# Shaping a minibinder for a PilZ domain

A histidine sits just past the end of a short strand, the only one in a site that mixes hydrophobic side chains with charged loops. Its ring can both form hydrogen bonds and lie against nonpolar groups. The site belongs to our target, a PilZ domain-containing protein from Ectothiorhodospira.

Target sequence: MNMGMDEKRDFQRLQVDHPVRVKELDSGREHQGLGRDLSPNGLSFYLDDPLPVGMQLAVAIEPIKALVAPLNAEVEVLRVDPEGLGYVVATKIQRML

Starting minibinder, 63 residues: QSRSEIERFEFEVNQGRERVRFVFDPDRDLAGFSREQRRVLIQAILLLMARNGVDPPEELLAQ

In silico complex, binder last:
Amino acid sequence: MNMGMDEKRDFQRLQVDHPVRVKELDSGREHQGLGRDLSPNGLSFYLDDPLPVGMQLAVAIEPIKALVAPLNAEVEVLRVDPEGLGYVVATKIQRML
Amino acid sequence: QSRSEIERFEFEVNQGRERVRFVFDPDRDLAGFSREQRRVLIQAILLLMARNGVDPPEELLAQ
């Protein structure tokens, strides 16, 4: 175990704080949020409003640079945690679009 | 029709007050992931690099 050295390189969970667009699949209601963590199986983001656990969403992360393709996925809400004046929503990625 | 394979590369970013070095090795870091999971991971790396003003290798963009 080598704390503080470059040997720890964990791409299995990365912090992303790009804008995300979130659409509730049942109602079509849309939200604007900020990304937090992205892994091969999950995505979390910050919203002003909470969402119920189990809700199915379509999410899109738009890159700043035009050469990078946007990430589009369908996700399921697993957990919602209050943070500041809003909420961090943790989701499981069901499929990439 | 696939693009060139991604080769090992490294880059540094600032996270808060710390300078963090990432070393990406496709044989190590993509091992065991499905094609779809690899796409998610690569996209996450591209987003991280773009946020920090770091240009990715062209092979990574071709994925």

Every structure and binding change here is a computational prediction, and none comes from an experiment. Each variant is compared with the parent, meaning the best design up to that point. Substitutions always refer to the binder.

## The second helix and its neighbors

Q: What do A50D and R51K do at the end of the binder's second helix?

A: Together they are predicted to stabilize the complex greatly. The starting design cannot be placed reliably on the target, but this variant can. Asp50 hydrogen-bonds to target His18 and the backbone of Ile64 and Lys65, while resting against Pro63. Lys51 lies beside target His18 and forms a salt bridge with Asp17. A carboxylate suits a loop's exposed backbone NH groups, though either substitution could contribute. This variant becomes the parent.

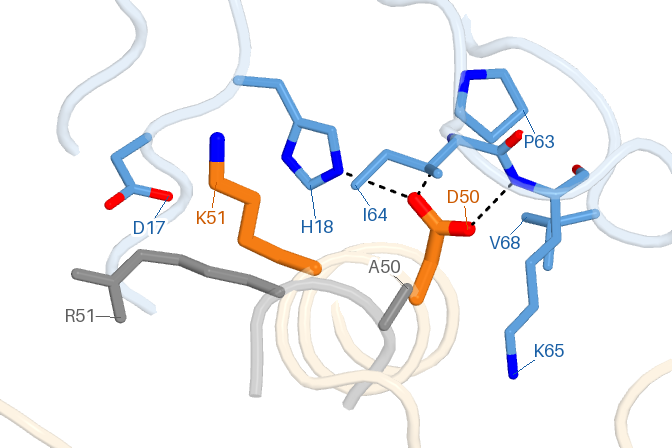
A50D and R51K near target Asp17, His18, Pro63, Ile64 and Lys65, with old side chains in gray, new ones in orange and target residues in blue. Each close-up shows one of several predicted models, with close polar atoms joined by dashes; the description keeps to bonds found in a majority of the models.

Q: How does the parent respond to F22W in its second strand and Q37W in its second helix?

A: The pair is predicted to be severely damaging. Binder Phe22 touches target Phe11, and Trp22 adds Lys8 and Leu14. Trp37 keeps the old glutamine's contact with target Pro40 and adds Asn41 and Ile93. These extra contacts don't explain the decline, although the bulky rings may fit poorly.

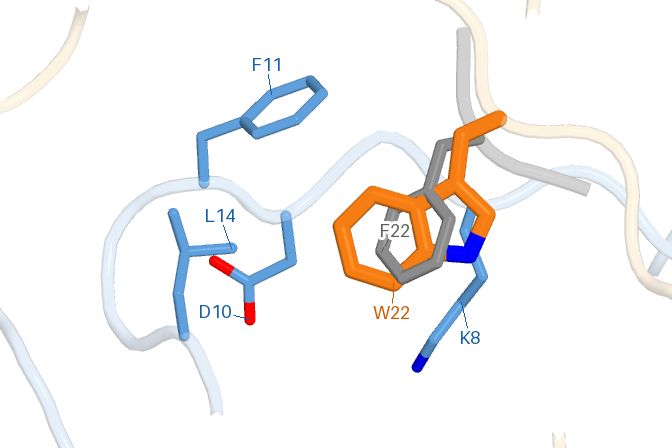
F22W beside target Lys8, Phe11 and Leu14.

Q: What about L46N and D50E, a helical turn apart?

A: These are predicted to be tolerated, with no clear gain, so the parent stays. Asn46 settles against target Val68, which leucine only grazes. Glu50 gives up the hydrogen bond to target His18 but keeps those to the Ile64 and Lys65 backbone, suggesting that the loop accepts an acid of either length.

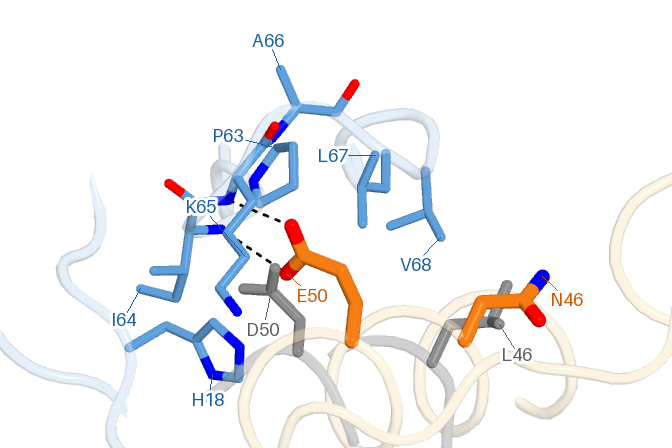
D50E and L46N near target His18, Pro63, Ile64, Lys65 and Val68.

Q: What follows from Q37R and L47M, both in the second helix?

A: The prediction is that they destabilize the complex. Binder Leu47 nestles among target His18, Ile61, Pro63 and Leu71, and its backbone hydrogen-bonds to His18. Met47 loses that bond and the Leu71 contact, while Arg37 stays on target Pro40 and adds Asn41. Branched leucine may fit this hydrophobic pocket better than flexible methionine.

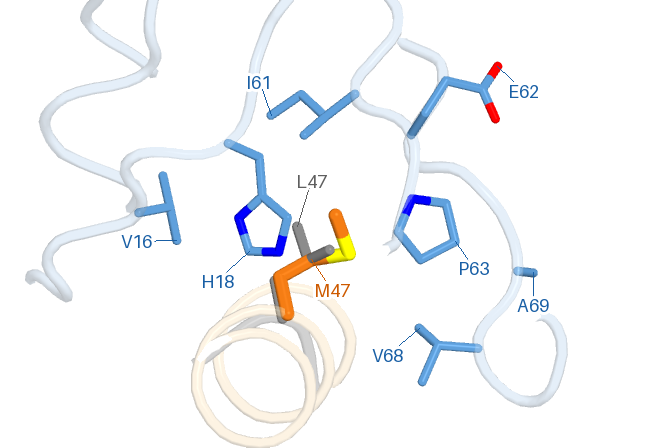
L47M among target His18, Ile61 and Pro63.

Q: How does the loop substitution F33S fare alongside L47H?

A: This combination is predicted to be very damaging, and the binder no longer finds a dependable position. In the parent, Phe33 covers target Pro40 and Leu47 occupies the pocket beside target His18. Both hydrophobic side chains become polar, so either change could be responsible.

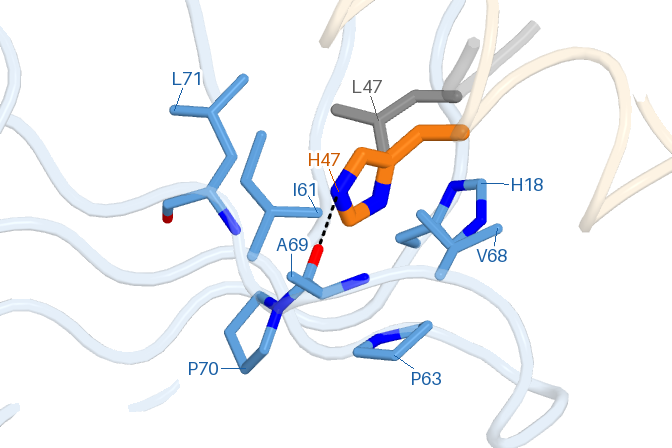
L47H with target His18, Ile61, Pro63 and Leu71.

Q: And D50L, with V54A in the loop that follows?

A: They are predicted to destabilize the complex sharply, again leaving its arrangement uncertain. Binder Val54 only brushes target Lys65, whereas Asp50 bonds to target His18 and the Ile64 and Lys65 backbone. Leucine's side chain cannot make hydrogen bonds, so D50L is the likelier cause.

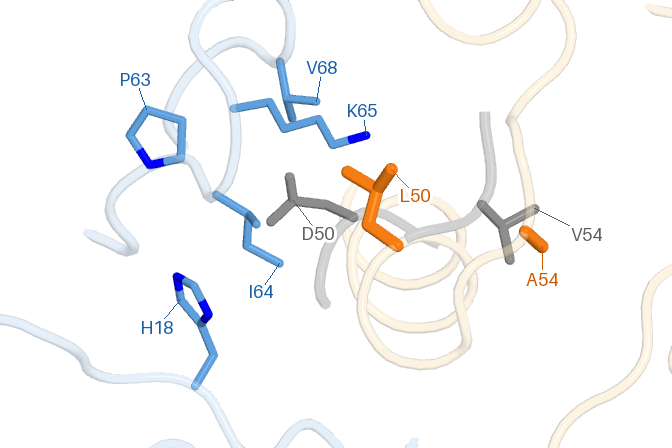
D50L and V54A near target His18, Pro63, Ile64 and Lys65.

Q: What happens with V23I in the second strand and D55Q in the loop after the second helix?

A: Both together are predicted to be tolerated, without displacing the parent. Like valine, Ile23 only skims target Phe11. Gln55 gives up aspartate's salt bridge with target Lys65 and makes just a glancing contact with Leu67, so that charge pair appears dispensable.

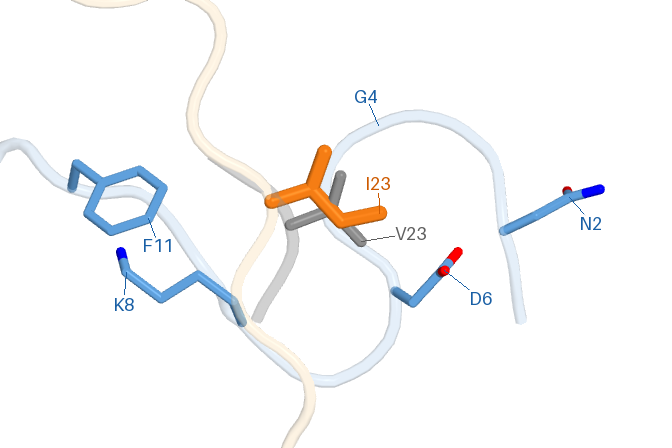
V23I near target Asp6, Lys8 and Phe11.

Q: Where do R39M and L47Y leave the second helix?

A: The variant is predicted to be damaging. Met39 loses arginine's faint contacts with target Met96 and Leu97. Tyr47 keeps leucine's neighbors, adds target Val16 and hydrogen-bonds to the backbone of Ile61 and Leu71, but its own backbone no longer bonds to His18. The larger ring may shift how the helix sits.

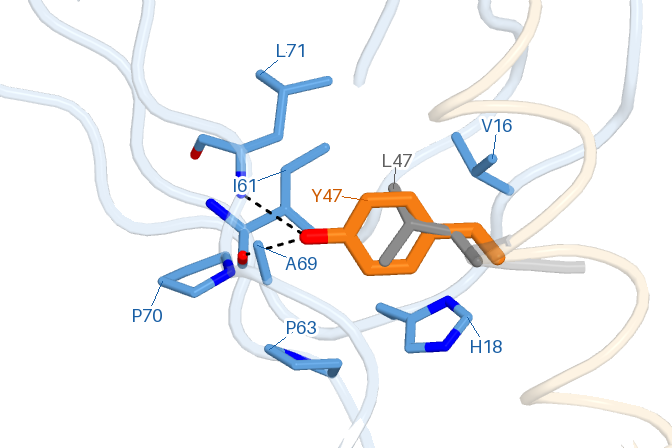
L47Y among target Val16, His18, Ile61, Pro63 and Leu71.

Q: What is the effect of L46S with D50Y?

A: A major destabilization of the complex is predicted, and no reliable binding arrangement emerges. Binder Leu46 has little contact with target Val68 to lose. Tyr50, however, replaces the carboxylate that holds the target's Ile64 and Lys65 backbone. As with leucine here, losing the acid is a plausible explanation.

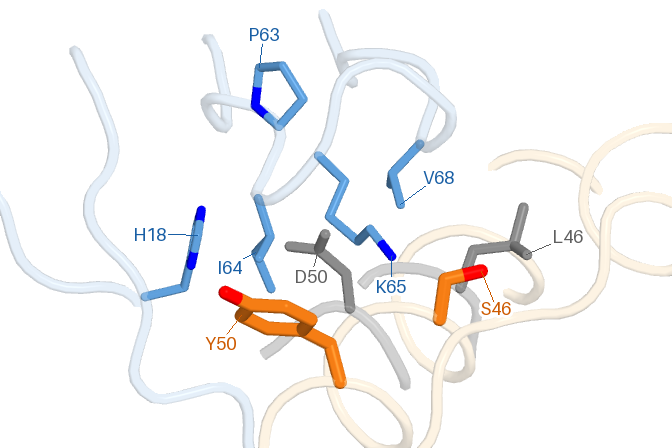
D50Y and L46S near target His18, Pro63, Ile64, Lys65 and Val68.

## The target's strand edges

Q: What comes of V13A in the first strand and K51Q in the second helix?

A: This pair is predicted to be advantageous and becomes the parent. Neither valine nor alanine at position 13 keeps a lasting hold on the target. Gln51 trades lysine's salt bridge for a hydrogen bond to the backbone of target Asp17, stays against His18 and adds Val16. Binder Gln15 and Gly16 also gain hydrogen bonds to target Gln15. A closer fit along this strand may explain the gain, though neither substitution can be credited separately.

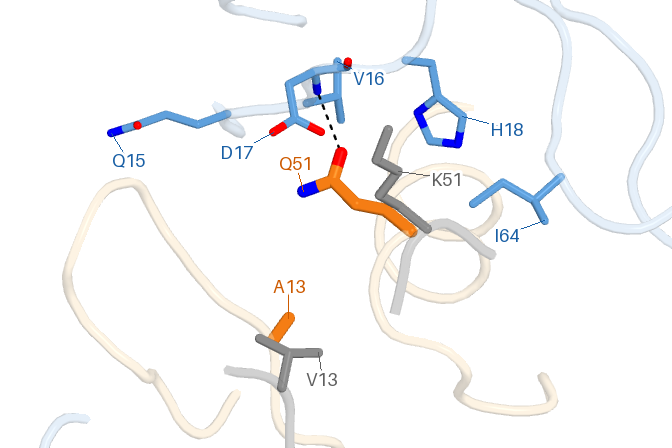
K51Q and V13A with target Gln15, Val16, Asp17 and His18.

Q: How do V20Q in the second strand and E36Q early in the second helix compare with this parent?

A: They are predicted to be tolerated, and are not carried forward. Gln20 loosens valine's contact with target Lys8. Gln36, unlike the unengaged glutamate, lies against target Arg95 and Met96 and hydrogen-bonds to the Met96 backbone. A gain and a loss may cancel, or both may be minor.

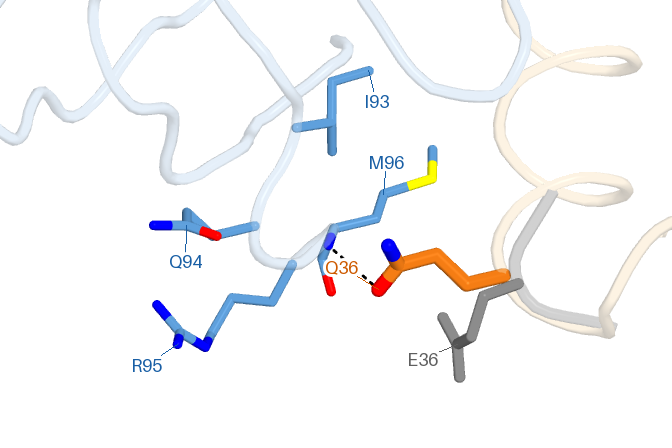
E36Q beside target Arg95 and Met96.

Q: What if E36Q comes with Q43S instead?

A: Now the substitutions are predicted to stabilize the complex, giving a new parent. Gln36 makes the same contacts with target Arg95 and Met96, and binder Arg39 again settles against Met96. Ser43 keeps target Leu71 but gives up glutamine's Met96 contact and its bond to the Ala69 backbone. A smaller residue may let the helix seat more comfortably, but the gain belongs to the pair.

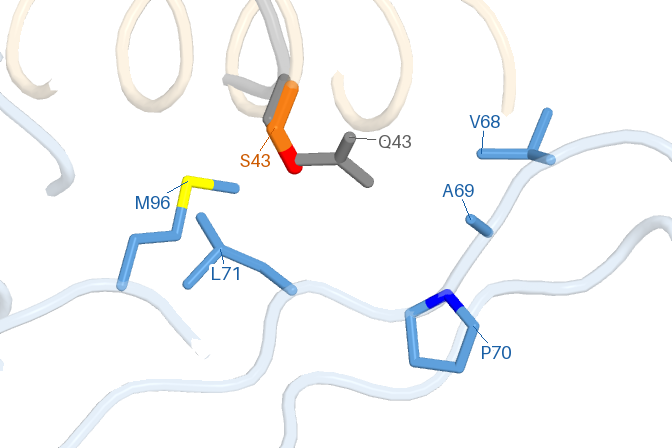
Q43S near target Ala69, Leu71 and Met96.

## The target's N-terminal stretch and the central pocket

Q: What do F22I in the second strand and the loop substitution F33L change?

A: Very little: they are predicted to be tolerated, and the parent stands. Binder Phe22 now touches target Arg9, Phe11 and Leu14, while Ile22 touches Lys8 and Phe11. Leu33 covers target Pro40 as phenylalanine does. Both positions seem to accept a nonaromatic hydrophobic side chain.

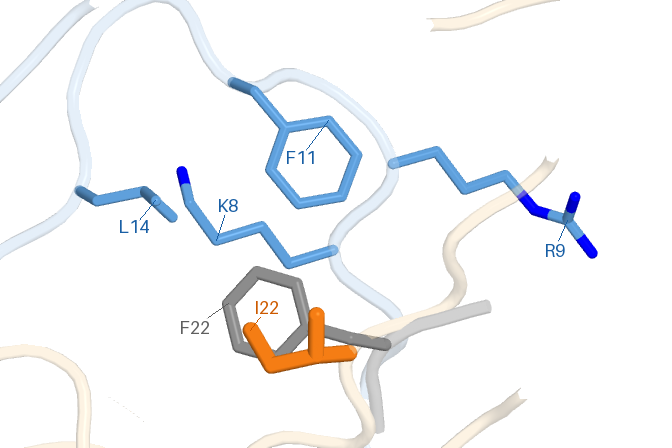
F22I near target Lys8, Arg9, Phe11 and Leu14.

Q: How about R19L and R21H, both in the second strand?

A: The complex is predicted to be about as stable as before, so neither is kept. Position 19 has no persistent target contact with either side chain. His21 swaps arginine's contact with target Glu7 for a light touch on Lys8. These arginines appear peripheral.

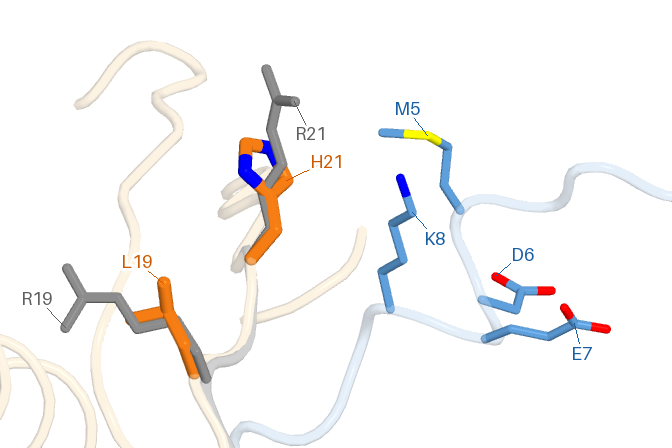
R21H and R19L near target Asp6, Glu7 and Lys8.

Q: What results from Q15G in the first strand and L47F in the second helix?

A: The predicted effect is strongly damaging. Gly15 loses glutamine's contact and hydrogen bond with target Gln15. Phe47 spreads beyond leucine's neighbors to target Val16, Glu62, Val68 and Pro70 but, like methionine and tyrosine, loses the backbone bond to His18. A poorer pocket fit, a weakened strand contact or both could be at work.

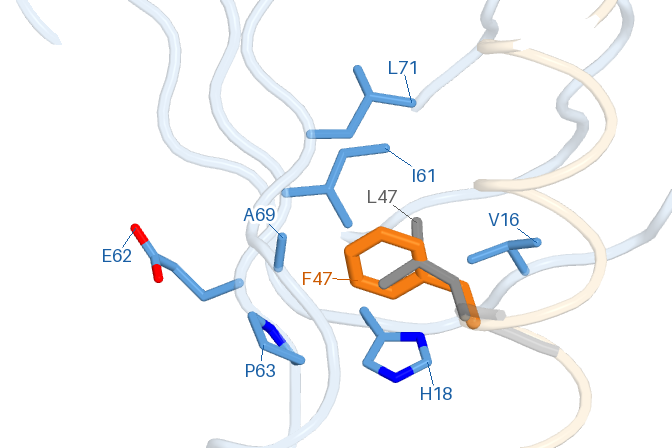
L47F among target Val16, His18, Ile61, Pro63 and Leu71.

Q: What about the adjacent substitutions F22Q and V23Y?

A: They are predicted to destabilize the complex substantially. Gln22 only grazes target Arg9 and Phe11, and loses Leu14. Tyr23 remains marginal, as valine is. Since isoleucine is tolerated at 22, lost hydrophobic contact is a reasonable inference, though the tyrosine may contribute.

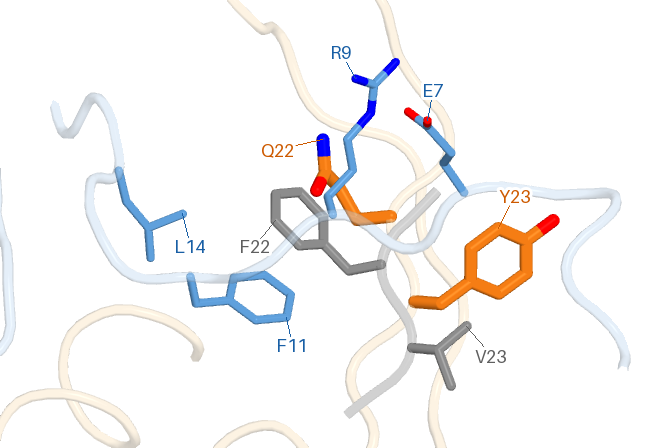
F22Q and V23Y near target Arg9, Phe11 and Leu14.

Q: How do E18D and V23T play out on the same strand?

A: This variant is predicted to be tolerated, leaving the parent in place. The shorter binder Asp18 loses glutamate's salt bridge with target Arg9 and just brushes Asn2. Thr23 skims target Arg9 and Phe11. Once more, a salt bridge disappears at no clear cost.

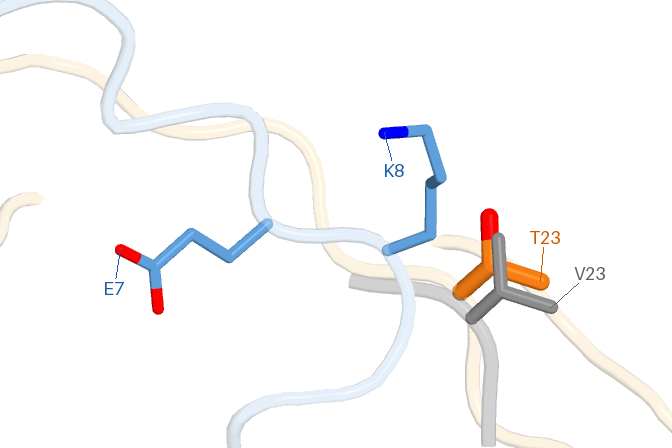
V23T near target Glu7 and Lys8.

Q: What happens when R21H is paired with S43W in the second helix?

A: Heavy damage to the complex is predicted. His21 loses arginine's contact with target Glu7. Where serine touches only target Leu71, Trp43 also reaches Leu38, Ile61, Pro63, Val68, Pro70 and Met96 and bonds to the Ala69 backbone. Meanwhile, binder Leu47 loses target Ile61 and Leu71, and binder Asp50 loses its bond to target His18. R21H is tolerated in an earlier variant, so the likely cause is tryptophan crowding Leu47 out of its pocket.

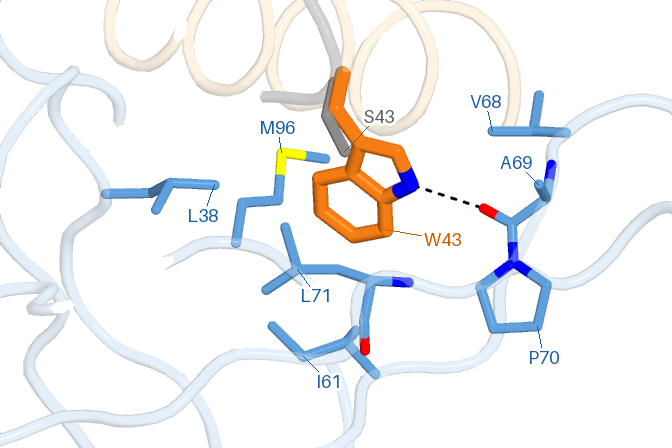
S43W among target Leu38, Ile61, Val68, Leu71 and Met96.

## What this target wants

The best design carries V13A, E36Q, Q43S, A50D and R51Q, the last reached by way of lysine. It is predicted to be far more stable on the target than the starting design, with a confidently modelled interface.

Final sequence: QSRSEIERFEFEANQGRERVRFVFDPDRDLAGFSRQQRRVLISAILLLMDQNGVDPPEELLAQ

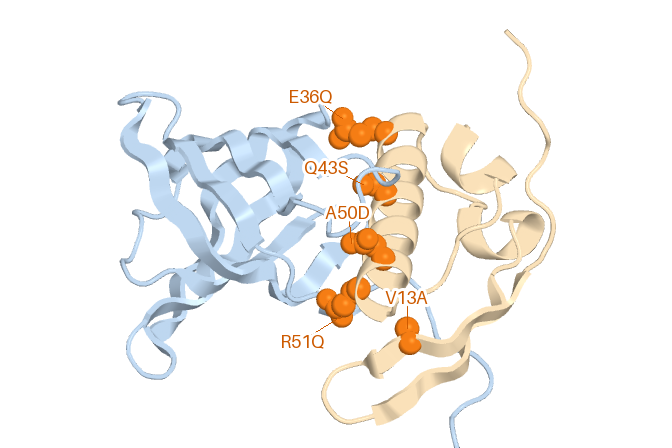
The final complex, with the target in pale blue, the binder in pale orange and side chains that differ from the start as orange spheres.

The predictions favor an interface built around the binder's second helix. Position 47 does best as leucine, set among target His18, Ile61, Pro63 and Leu71. Position 50 suits an acid, aspartate or glutamate, facing the target's Ile64 and Lys65 backbone. The favored design has a small serine at 43 and glutamines at 15, 36 and 51, which bond to the backbone of target Gln15, Met96 and Asp17, respectively. Phenylalanine or isoleucine at 22 covers target Phe11, and phenylalanine or leucine at 33 covers target Pro40.

Because substitutions come in pairs, the cautions are inferences. The predictions argue against replacing Leu47, removing the acid at 50, making 22 or 33 polar, or putting tryptophan at 22, 37 or 43. Peripheral salt bridges seem optional, and touching more of the target is no guarantee of better predicted binding.